# Exploring an antibody interface through substitutions

The target was a bacterial dinitrogenase iron-molybdenum cofactor biosynthesis domain-containing protein.

Target sequence: MRKEKIAVPTNNPGGLAAERSDHFGHCDTYTVVDIVDGVIARTETANNNGHEEGGCLVPVRKLGELGVEAILVGGIGTRPLQGFAEQGIEVFFAPKALFPDAGSAVDGLLPSKFTVSV

Starting antibody Fv, numbered sequentially along each chain: VH: QVQLVQSGGEVKKPGASVKVSCKASGYTFTGYFISWVRQAPGQGLEWMGWIYTYNGRTNYEQKFQGRVTMTTDTSTGTAYMELRSLTSDDTAVYYCARLYDWLLPVTESDDGDVWGQGTTVTVSS VL: DIQLTQSPDSLAVSLGERATINCKSSQSLSPEDEVLIHLAWYQQKPGQPPKLLIYWASIRASGVPDRFSGSGSGTDFTLTISSLQAEDVAVYYCQQLYDSPLTFGGGTKVDIK

The two are predicted to dock like this:
Amino acid sequence: MRKEKIAVPTNNPGGLAAERSDHFGHCDTYTVVDIVDGVIARTETANNNGHEEGGCLVPVRKLGELGVEAILVGGIGTRPLQGFAEQGIEVFFAPKALFPDAGSAVDGLLPSKFTVSV
Amino acid sequence: QVQLVQSGGEVKKPGASVKVSCKASGYTFTGYFISWVRQAPGQGLEWMGWIYTYNGRTNYEQKFQGRVTMTTDTSTGTAYMELRSLTSDDTAVYYCARLYDWLLPVTESDDGDVWGQGTTVTVSS
Amino acid sequence: DIQLTQSPDSLAVSLGERATINCKSSQSLSPEDEVLIHLAWYQQKPGQPPKLLIYWASIRASGVPDRFSGSGSGTDFTLTISSLQAEDVAVYYCQQLYDSPLTFGGGTKVDIK
Repeated sequence: MRKEKIAVPTNNPGGLAAERSDHFGHCDTYTVVDIVDGVIARTETANNNGHEEGGCLVPVRKLGELGVEAILVGGIGTRPLQGFAEQGIEVFFAPKALFPDAGSAVDGLLPSKFTVSV
Repeated sequence: QVQLVQSGGEVKKPGASVKVSCKASGYTFTGYFISWVRQAPGQGLEWMGWIYTYNGRTNYEQKFQGRVTMTTDTSTGTAYMELRSLTSDDTAVYYCARLYDWLLPVTESDDGDVWGQGTTVTVSS
Repeated sequence: DIQLTQSPDSLAVSLGERATINCKSSQSLSPEDEVLIHLAWYQQKPGQPPKLLIYWASIRASGVPDRFSGSGSGTDFTLTISSLQAEDVAVYYCQQLYDSPLTFGGGTKVDIK
């Protein structure tokens, strides 16, 4: 059984139908998706209190504490990219132009993570 | 060899429709965006839209919304673009292109973009 | 919609000299100082489909000679050919994939002087 926990920065209220945030760290929520054998098994939201002064690394630490293994961003700067690497969190670029909501962004990742080449 | 092979050129009358095929080979078809781009004689490139081969989701440029339908057949690895209500302004070379992987998960592997050879559609009365 | 304006419309450069092509976006493609910017450069030779040269603003695609380089951020982007070769005669296009529709620039024709 293959399992992964994936975060997507989203606008309120979060969830798979929620619009992607323009910003990885200043989003309203993170939509956290559990994938089991290439299928979405569970979806949760984590409120982002990242409107505070703590900088871009506060959300990095929070997502690490939640056990997130990957994050889907439209863009990211050097500092948070390094922060995710230190937490062992893989960063995937999923442009909003191709993946406007959280569900569509996860669908973009599934073939890459769970498709077996024969 | 990774390639996209398009259907042959067509001559159409105004008001007709055209359906261009784009046959993929040499890679796993699902999980990529196929973009359709046209080029009128002597003009630049014009993005028409894309289709995501994983689930058939589409996104069309507004000027084509309502006139274009993009589909795939995953059993044959073929993408299709149908353009309806043709006018002489639709005379162009139509390309399909697999978007470069840089739009999806960051990897060190280097899959170059792949373009079809182009399909000339001529609309004349 | 994001508009991409290329300049110049055409240029002629002597063999072995530097060619510089600009692409200006109507809005920033890197509003958070992103390390990877969704802007691509294509080369199109007569009678051929376009070919990807540069993606993420600055990364050369596989098999592209190192005389081609891309740079820029925000709204201003540049394609440079450090030493023009005869086979580089083509039309060059930028494309943004930051926001739909995925617009192209108008093209820049490069010829030998």

All structures and binding effects described here were predicted by computer, not measured in a laboratory.

## 1. VH T28E+L104M

If tested, VH T28E+L104M was expected to come out level with the parent sequence, which was retained. Position 28 in CDR-H1 made no lasting contact as either residue. In CDR-H3, Leu104 had brushed target Phe93, and Met104 only grazed Val91, Phe92 and Phe93, so neither side chain seemed important.

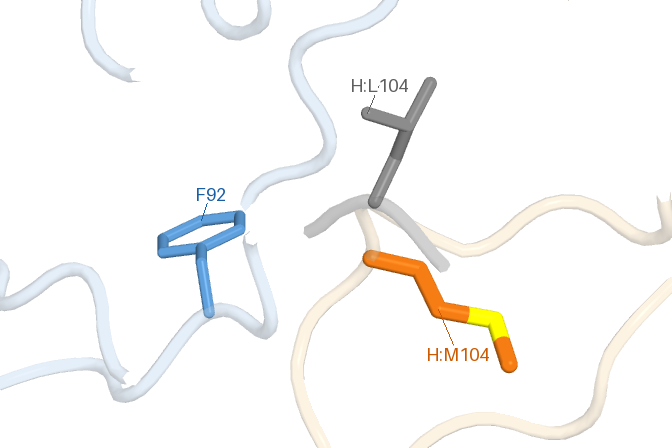
VH L104M near target Phe92, with the old side chain overlaid in gray, the new one in orange and the target in blue. In every panel, a dashed line is a polar contact in that particular model; the text goes by what most predictions agree on, which may be fewer bonds.

## 2. VH R57Y + VL L102H

Predicted binding under VH R57Y + VL L102H was severely impaired. Arg57 in CDR-H2 had hydrogen-bonded to the backbone of target Leu98, while Leu102 in CDR-L3 had skimmed target Ala97 and Leu98. The variant could not be placed reliably, leaving loss of that bond as one possible cause.

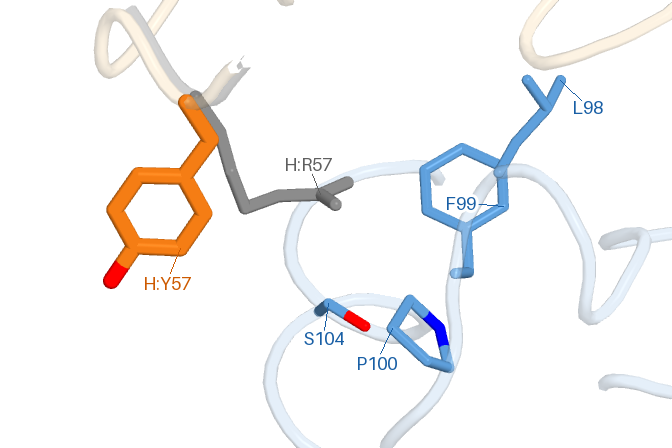
VH R57Y overlaid on the parent pose beside target Leu98, Phe99, Pro100 and Ser104.

## 3. VH G31D+F33Y

The affinity prediction for VH G31D+F33Y was a steep decline from the parent sequence. In CDR-H1, Gly31 had lightly touched target Pro111, and Phe33 had rested against target Leu98 and Phe99. Added polarity may have suited these hydrophobic neighbors poorly, but no dependable pose emerged to support that.

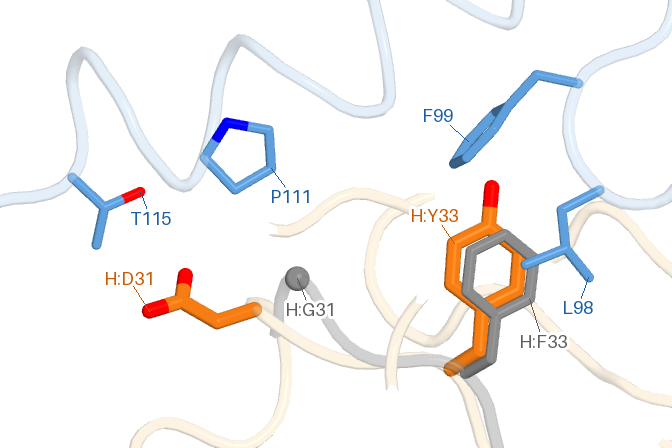
VH G31D+F33Y overlaid on the parent pose beside target Leu98, Phe99, Pro111 and Thr115.

## 4. VH G31L+Y52N

VH G31L+Y52N seemed to hurt modelled binding. Tyr52 in CDR-H2 had lain against target Phe99, Asp107 and Gly108, hydrogen-bonding to the backbones of the last two. Asparagine probably could not span that surface, though added bulk at VH position 31 was another suspect, and the pose was uncertain.

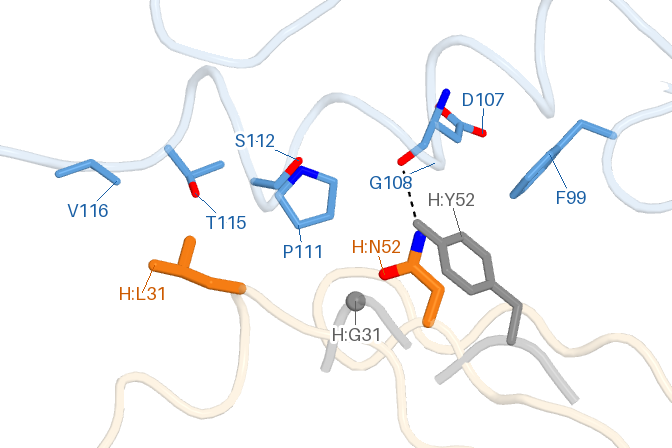
VH G31L+Y52N with target residues including Phe99, Asp107, Gly108 and Pro111.

## 5. VH Y52N + VL V35A

The prediction classed VH Y52N + VL V35A as affinity-reducing. Val35 in CDR-L1 had shared a backbone hydrogen bond with target Ile76 and contacted Gly77 and Thr78. Alanine offered less packing surface, but the complex could not be modelled confidently. Both variants containing VH Y52N fell behind, though neither isolated it.

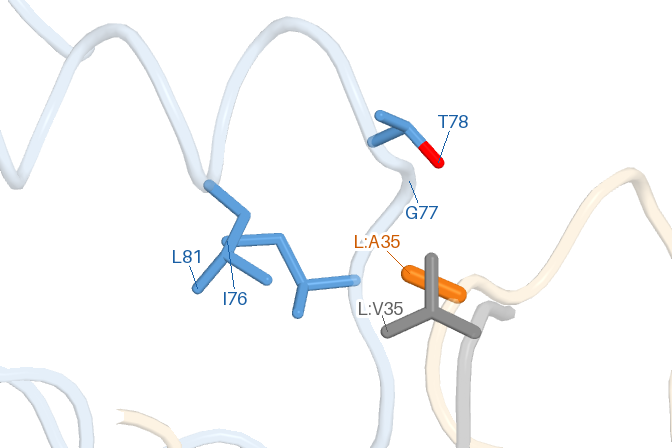
VL V35A with target Ile76, Gly77, Thr78 and Leu81.

## 6. VH F33W+V106N

In a test, VH F33W+V106N was expected to trail the parent sequence. Tryptophan enlarged the ring that had met target Leu98 and Phe99, while asparagine put a polar group where CDR-H3 Val106 had met target Phe93. Either could have spoiled hydrophobic packing, but the new contacts remained unresolved.

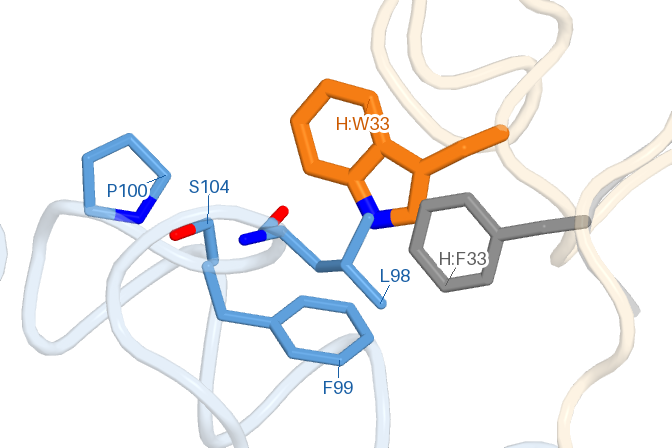
VH F33W with target Leu98, Phe99, Pro100 and Ser104.

## 7. VL E34D+L36N

Computed binding under VL E34D+L36N improved, and this variant became the parent sequence. In CDR-L1, Glu34 had leaned on target Gly75 and Ile76; the shorter Asp34 stayed against Gly75 and hydrogen-bonded to the Ile76 backbone. VL Asn36 kept leucine's contact with target Phe93 and added bonds to the backbones of Gly74 and Ile76.

Short polar side chains plausibly suited the accessible backbone of this glycine-rich target loop, although their individual contributions were not separated.

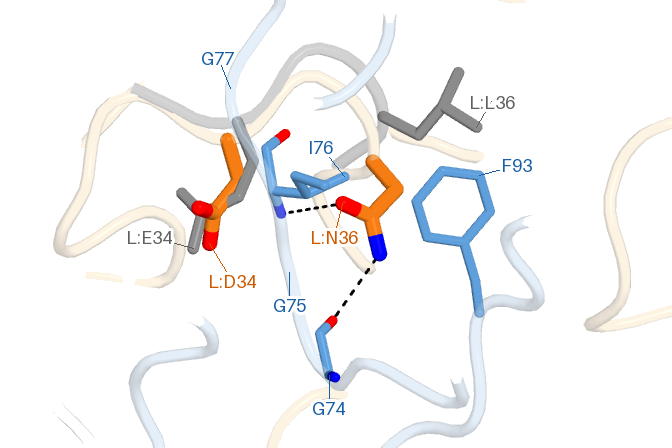
VL E34D+L36N with target Gly74, Gly75, Ile76, Gly77 and Phe93.

## 8. VH F33L + VL N36G

For VH F33L + VL N36G, predicted affinity fell far below that of the parent sequence. Leucine removed the aromatic ring beside target Leu98 and Phe99, and glycine removed the amide that had bonded to target Gly74 and Ile76. No trustworthy pose emerged, perhaps because two anchors were weakened together.

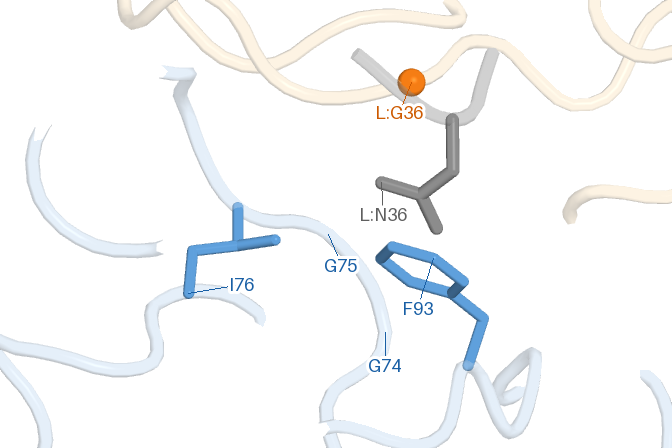
VL N36G overlaid on the parent pose beside target Gly74, Gly75, Ile76 and Phe93.

## 9. VL W56M+D99I

VL W56M+D99I appeared to weaken predicted binding. Met56 in CDR-L2 contacted target Phe93 as tryptophan had, and position 99 in CDR-L3 still only grazed target Ala97. A flexible methionine may have been a poorer partner for an aromatic ring, but the similar contacts offered no clear explanation.

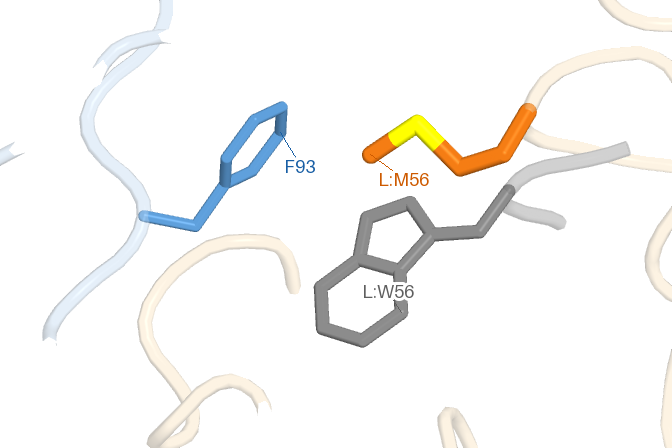
VL W56M beside target Phe93.

## 10. VH T30R + VL S100R

VH T30R + VL S100R was computed to be an affinity-reducing variant. VH Arg30 lost threonine's faint contact with target Val118. In CDR-L3, Arg100 settled against target Ala97 and Pro100, where serine had only brushed Ala97. However, VH Phe33 lost target Leu98 and VH Tyr52 lost target Gly108, which may have outweighed that gain.

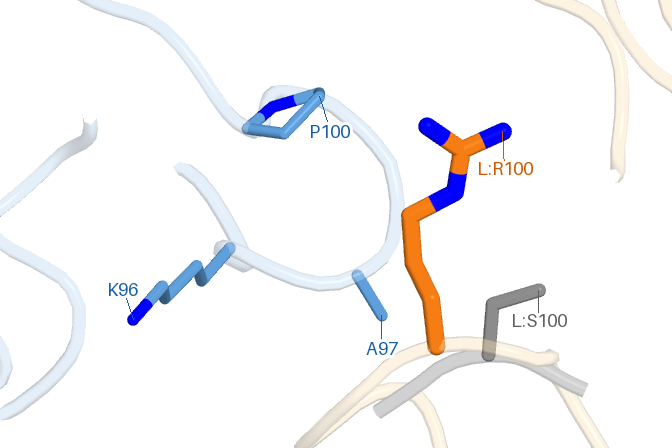
VL S100R with target Lys96, Ala97 and Pro100.

## 11. VH D101R + VL S30G

If tested, VH D101R + VL S30G was expected to beat the parent sequence, so both substitutions were carried forward. Neither position, in CDR-H3 and CDR-L1 respectively, touched the target consistently before or after. VH Pro105 and Val106 gained packing against target Phe92 and Phe93, while other contacts disappeared. Altered loop shape or charge may have helped, but direct contacts did not explain the result.

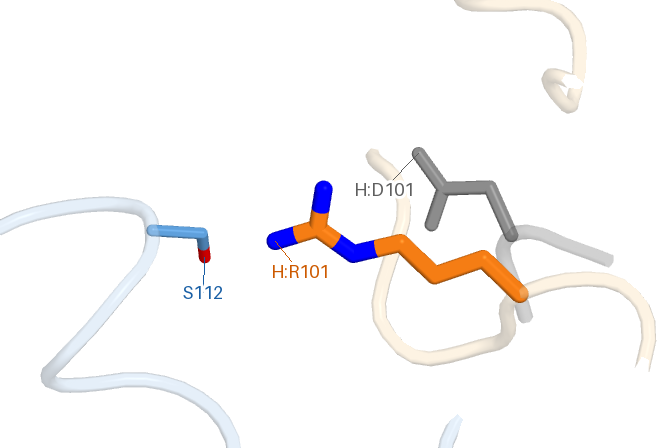
VH D101R with target Ser112.

## 12. VH L104E + VL H38F

Modelled binding under VH L104E + VL H38F was preserved, and the parent sequence stayed unchanged. VH position 104 remained a marginal contact. In CDR-L1, Phe38 kept histidine's packing against target Pro95 but lost its hydrogen bond to the Gly74 backbone. That bond was perhaps dispensable, or offset by new contacts from VH Tyr52 and Tyr54 to target Asp107.

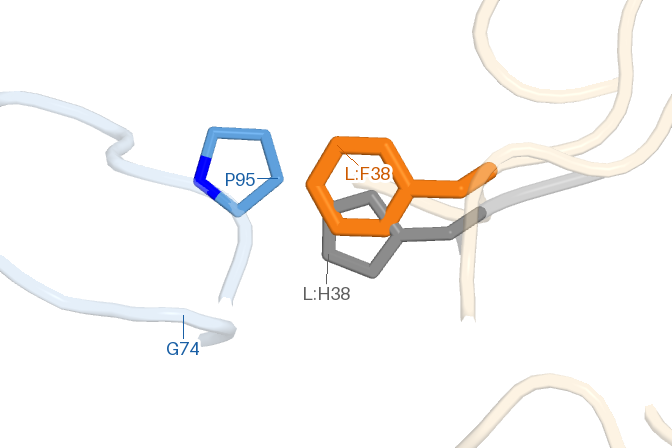
VL H38F with target Gly74 and Pro95.

## 13. VH W102P + VL V35I

The affinity prediction for VH W102P + VL V35I was an improvement, making it the new parent sequence. In CDR-H3, Trp102 had covered target Pro95 and Leu98; Pro102 met Leu98 and Phe99 instead, and VH Tyr100 gained target Phe93 and Pro95. VL Ile35 kept valine's backbone bond to target Ile76 and its contact with Gly77.

Proline may have shaped CDR-H3 for better packing, outweighing two hydrogen bonds lost from CDR-L1, but isoleucine could also have contributed.

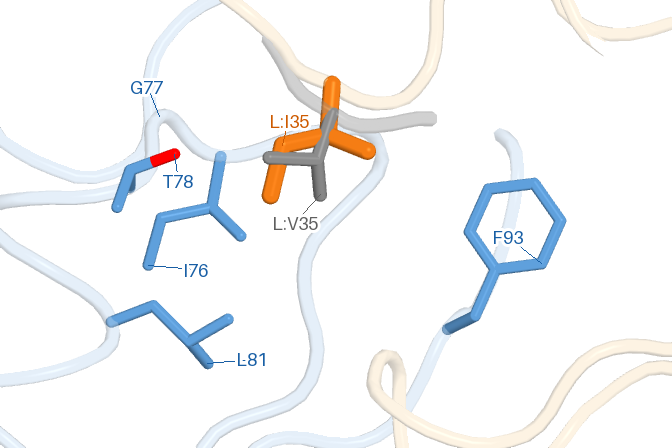
VL V35I with target Ile76, Gly77, Thr78, Leu81 and Phe93.

## 14. VH V106W + VL N36L

VH V106W + VL N36L seemed to harm computed binding. VH Trp106 kept its backbone bond to target Val91 and reached Leu81, but gave up valine's packing against Ile76 and Val91. Restoring VL Leu36 removed a hydrogen bond to target Ile76 and contact with Gly75. This fitted a preference for asparagine there, without isolating it.

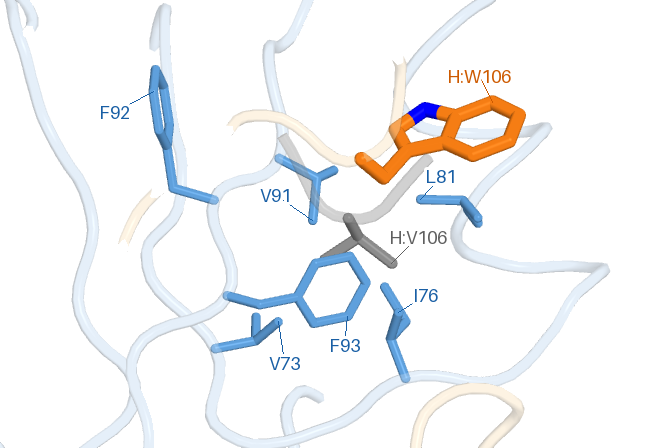
VH V106W with target Val73, Ile76, Leu81, Val91, Phe92 and Phe93.

## 15. VH L103F+V106F

VH L103F+V106F fell into the predicted affinity-reducing class. Both CDR-H3 positions kept their contacts, with Phe103 adding target Ala105 and Phe106 adding target Val73, Leu81 and Phe92. Meanwhile, VH Tyr100 lost target Pro95 and Leu98, and VH Tyr54 lost target Asp107. The larger rings may have gained contacts at the expense of the overall fit.

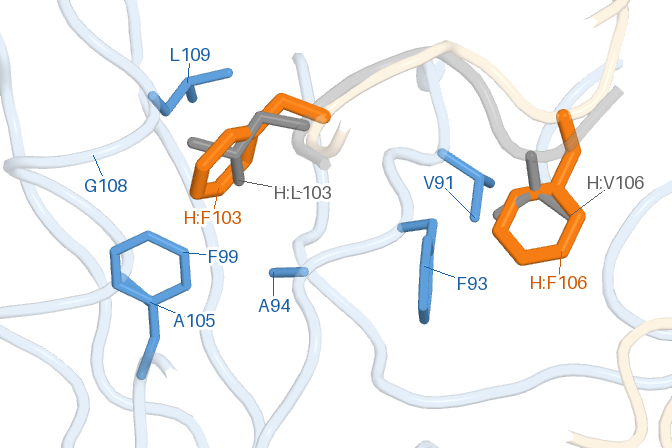
VH L103F+V106F with target residues including Val91, Phe93, Phe99, Ala105 and Leu109.

## 16. VH N55I + VL L97P

Put to a test, VH N55I + VL L97P was expected to fall far behind the parent sequence. In CDR-H2, Ile55 lost asparagine's slight contact with target Asp107, while position 97 in CDR-L3 still skimmed target Ala97. These small changes hardly explained the drop. Proline may have disturbed neighboring loops, since VH Tyr100 lost target Phe93 and Pro95.

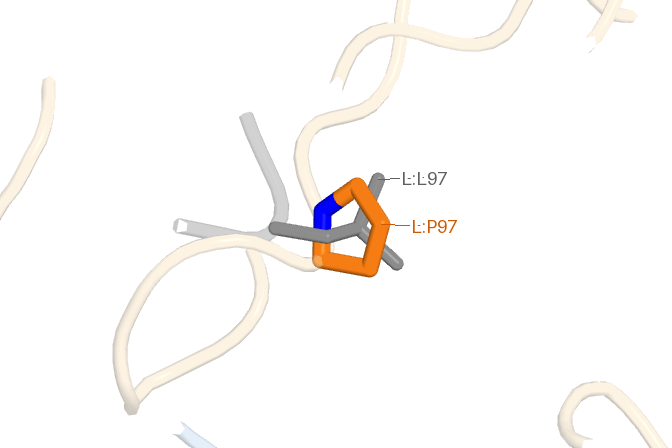
VL L97P, with no target residue close enough to draw.

## What the predictions favored

The best design was variant 13, carrying VH D101R+W102P and VL S30G+E34D+V35I+L36N. It was predicted to bind far better than the starting antibody, with a confidently modelled interface.

Final sequence: VH: QVQLVQSGGEVKKPGASVKVSCKASGYTFTGYFISWVRQAPGQGLEWMGWIYTYNGRTNYEQKFQGRVTMTTDTSTGTAYMELRSLTSDDTAVYYCARLYRPLLPVTESDDGDVWGQGTTVTVSS VL: DIQLTQSPDSLAVSLGERATINCKSSQSLGPEDDINIHLAWYQQKPGQPPKLLIYWASIRASGVPDRFSGSGSGTDFTLTISSLQAEDVAVYYCQQLYDSPLTFGGGTKVDIK

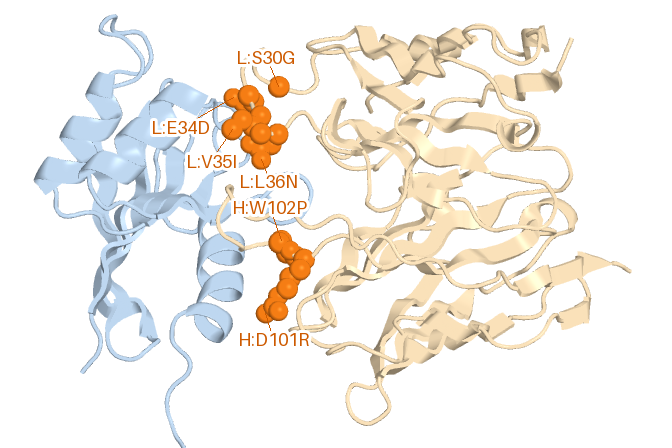
The final complex, with the target pale blue, the binder pale orange and side chains that differ from the start as orange spheres.

Against the target's Gly74 to Gly77 loop, the predictions favored short polar side chains at VL 34 and 36, flanking a branched hydrophobic residue at VL 35. Along the strand containing target Val91 and Phe93, they favored backbone pairing through VH Leu103, Leu104 and Val106, with aliphatic side chains at 103 and 106 and more freedom at 104. VH Tyr100 and VL Trp56 supplied aromatic partners for target Phe93.

Target Leu98 and Phe99 were best served by hydrophobic cover from VH Phe33, Trp50, Tyr52 and Pro102, plus a hydrogen bond from VH Arg57 to the Leu98 backbone.

Because substitutions came in pairs, single-position lessons remained tentative. The predictions argued against replacing VH Phe33, Tyr52 or Arg57, removing the amide of VL Asn36, putting proline at VL 97, or crowding VH 103 and 106 with aromatic rings.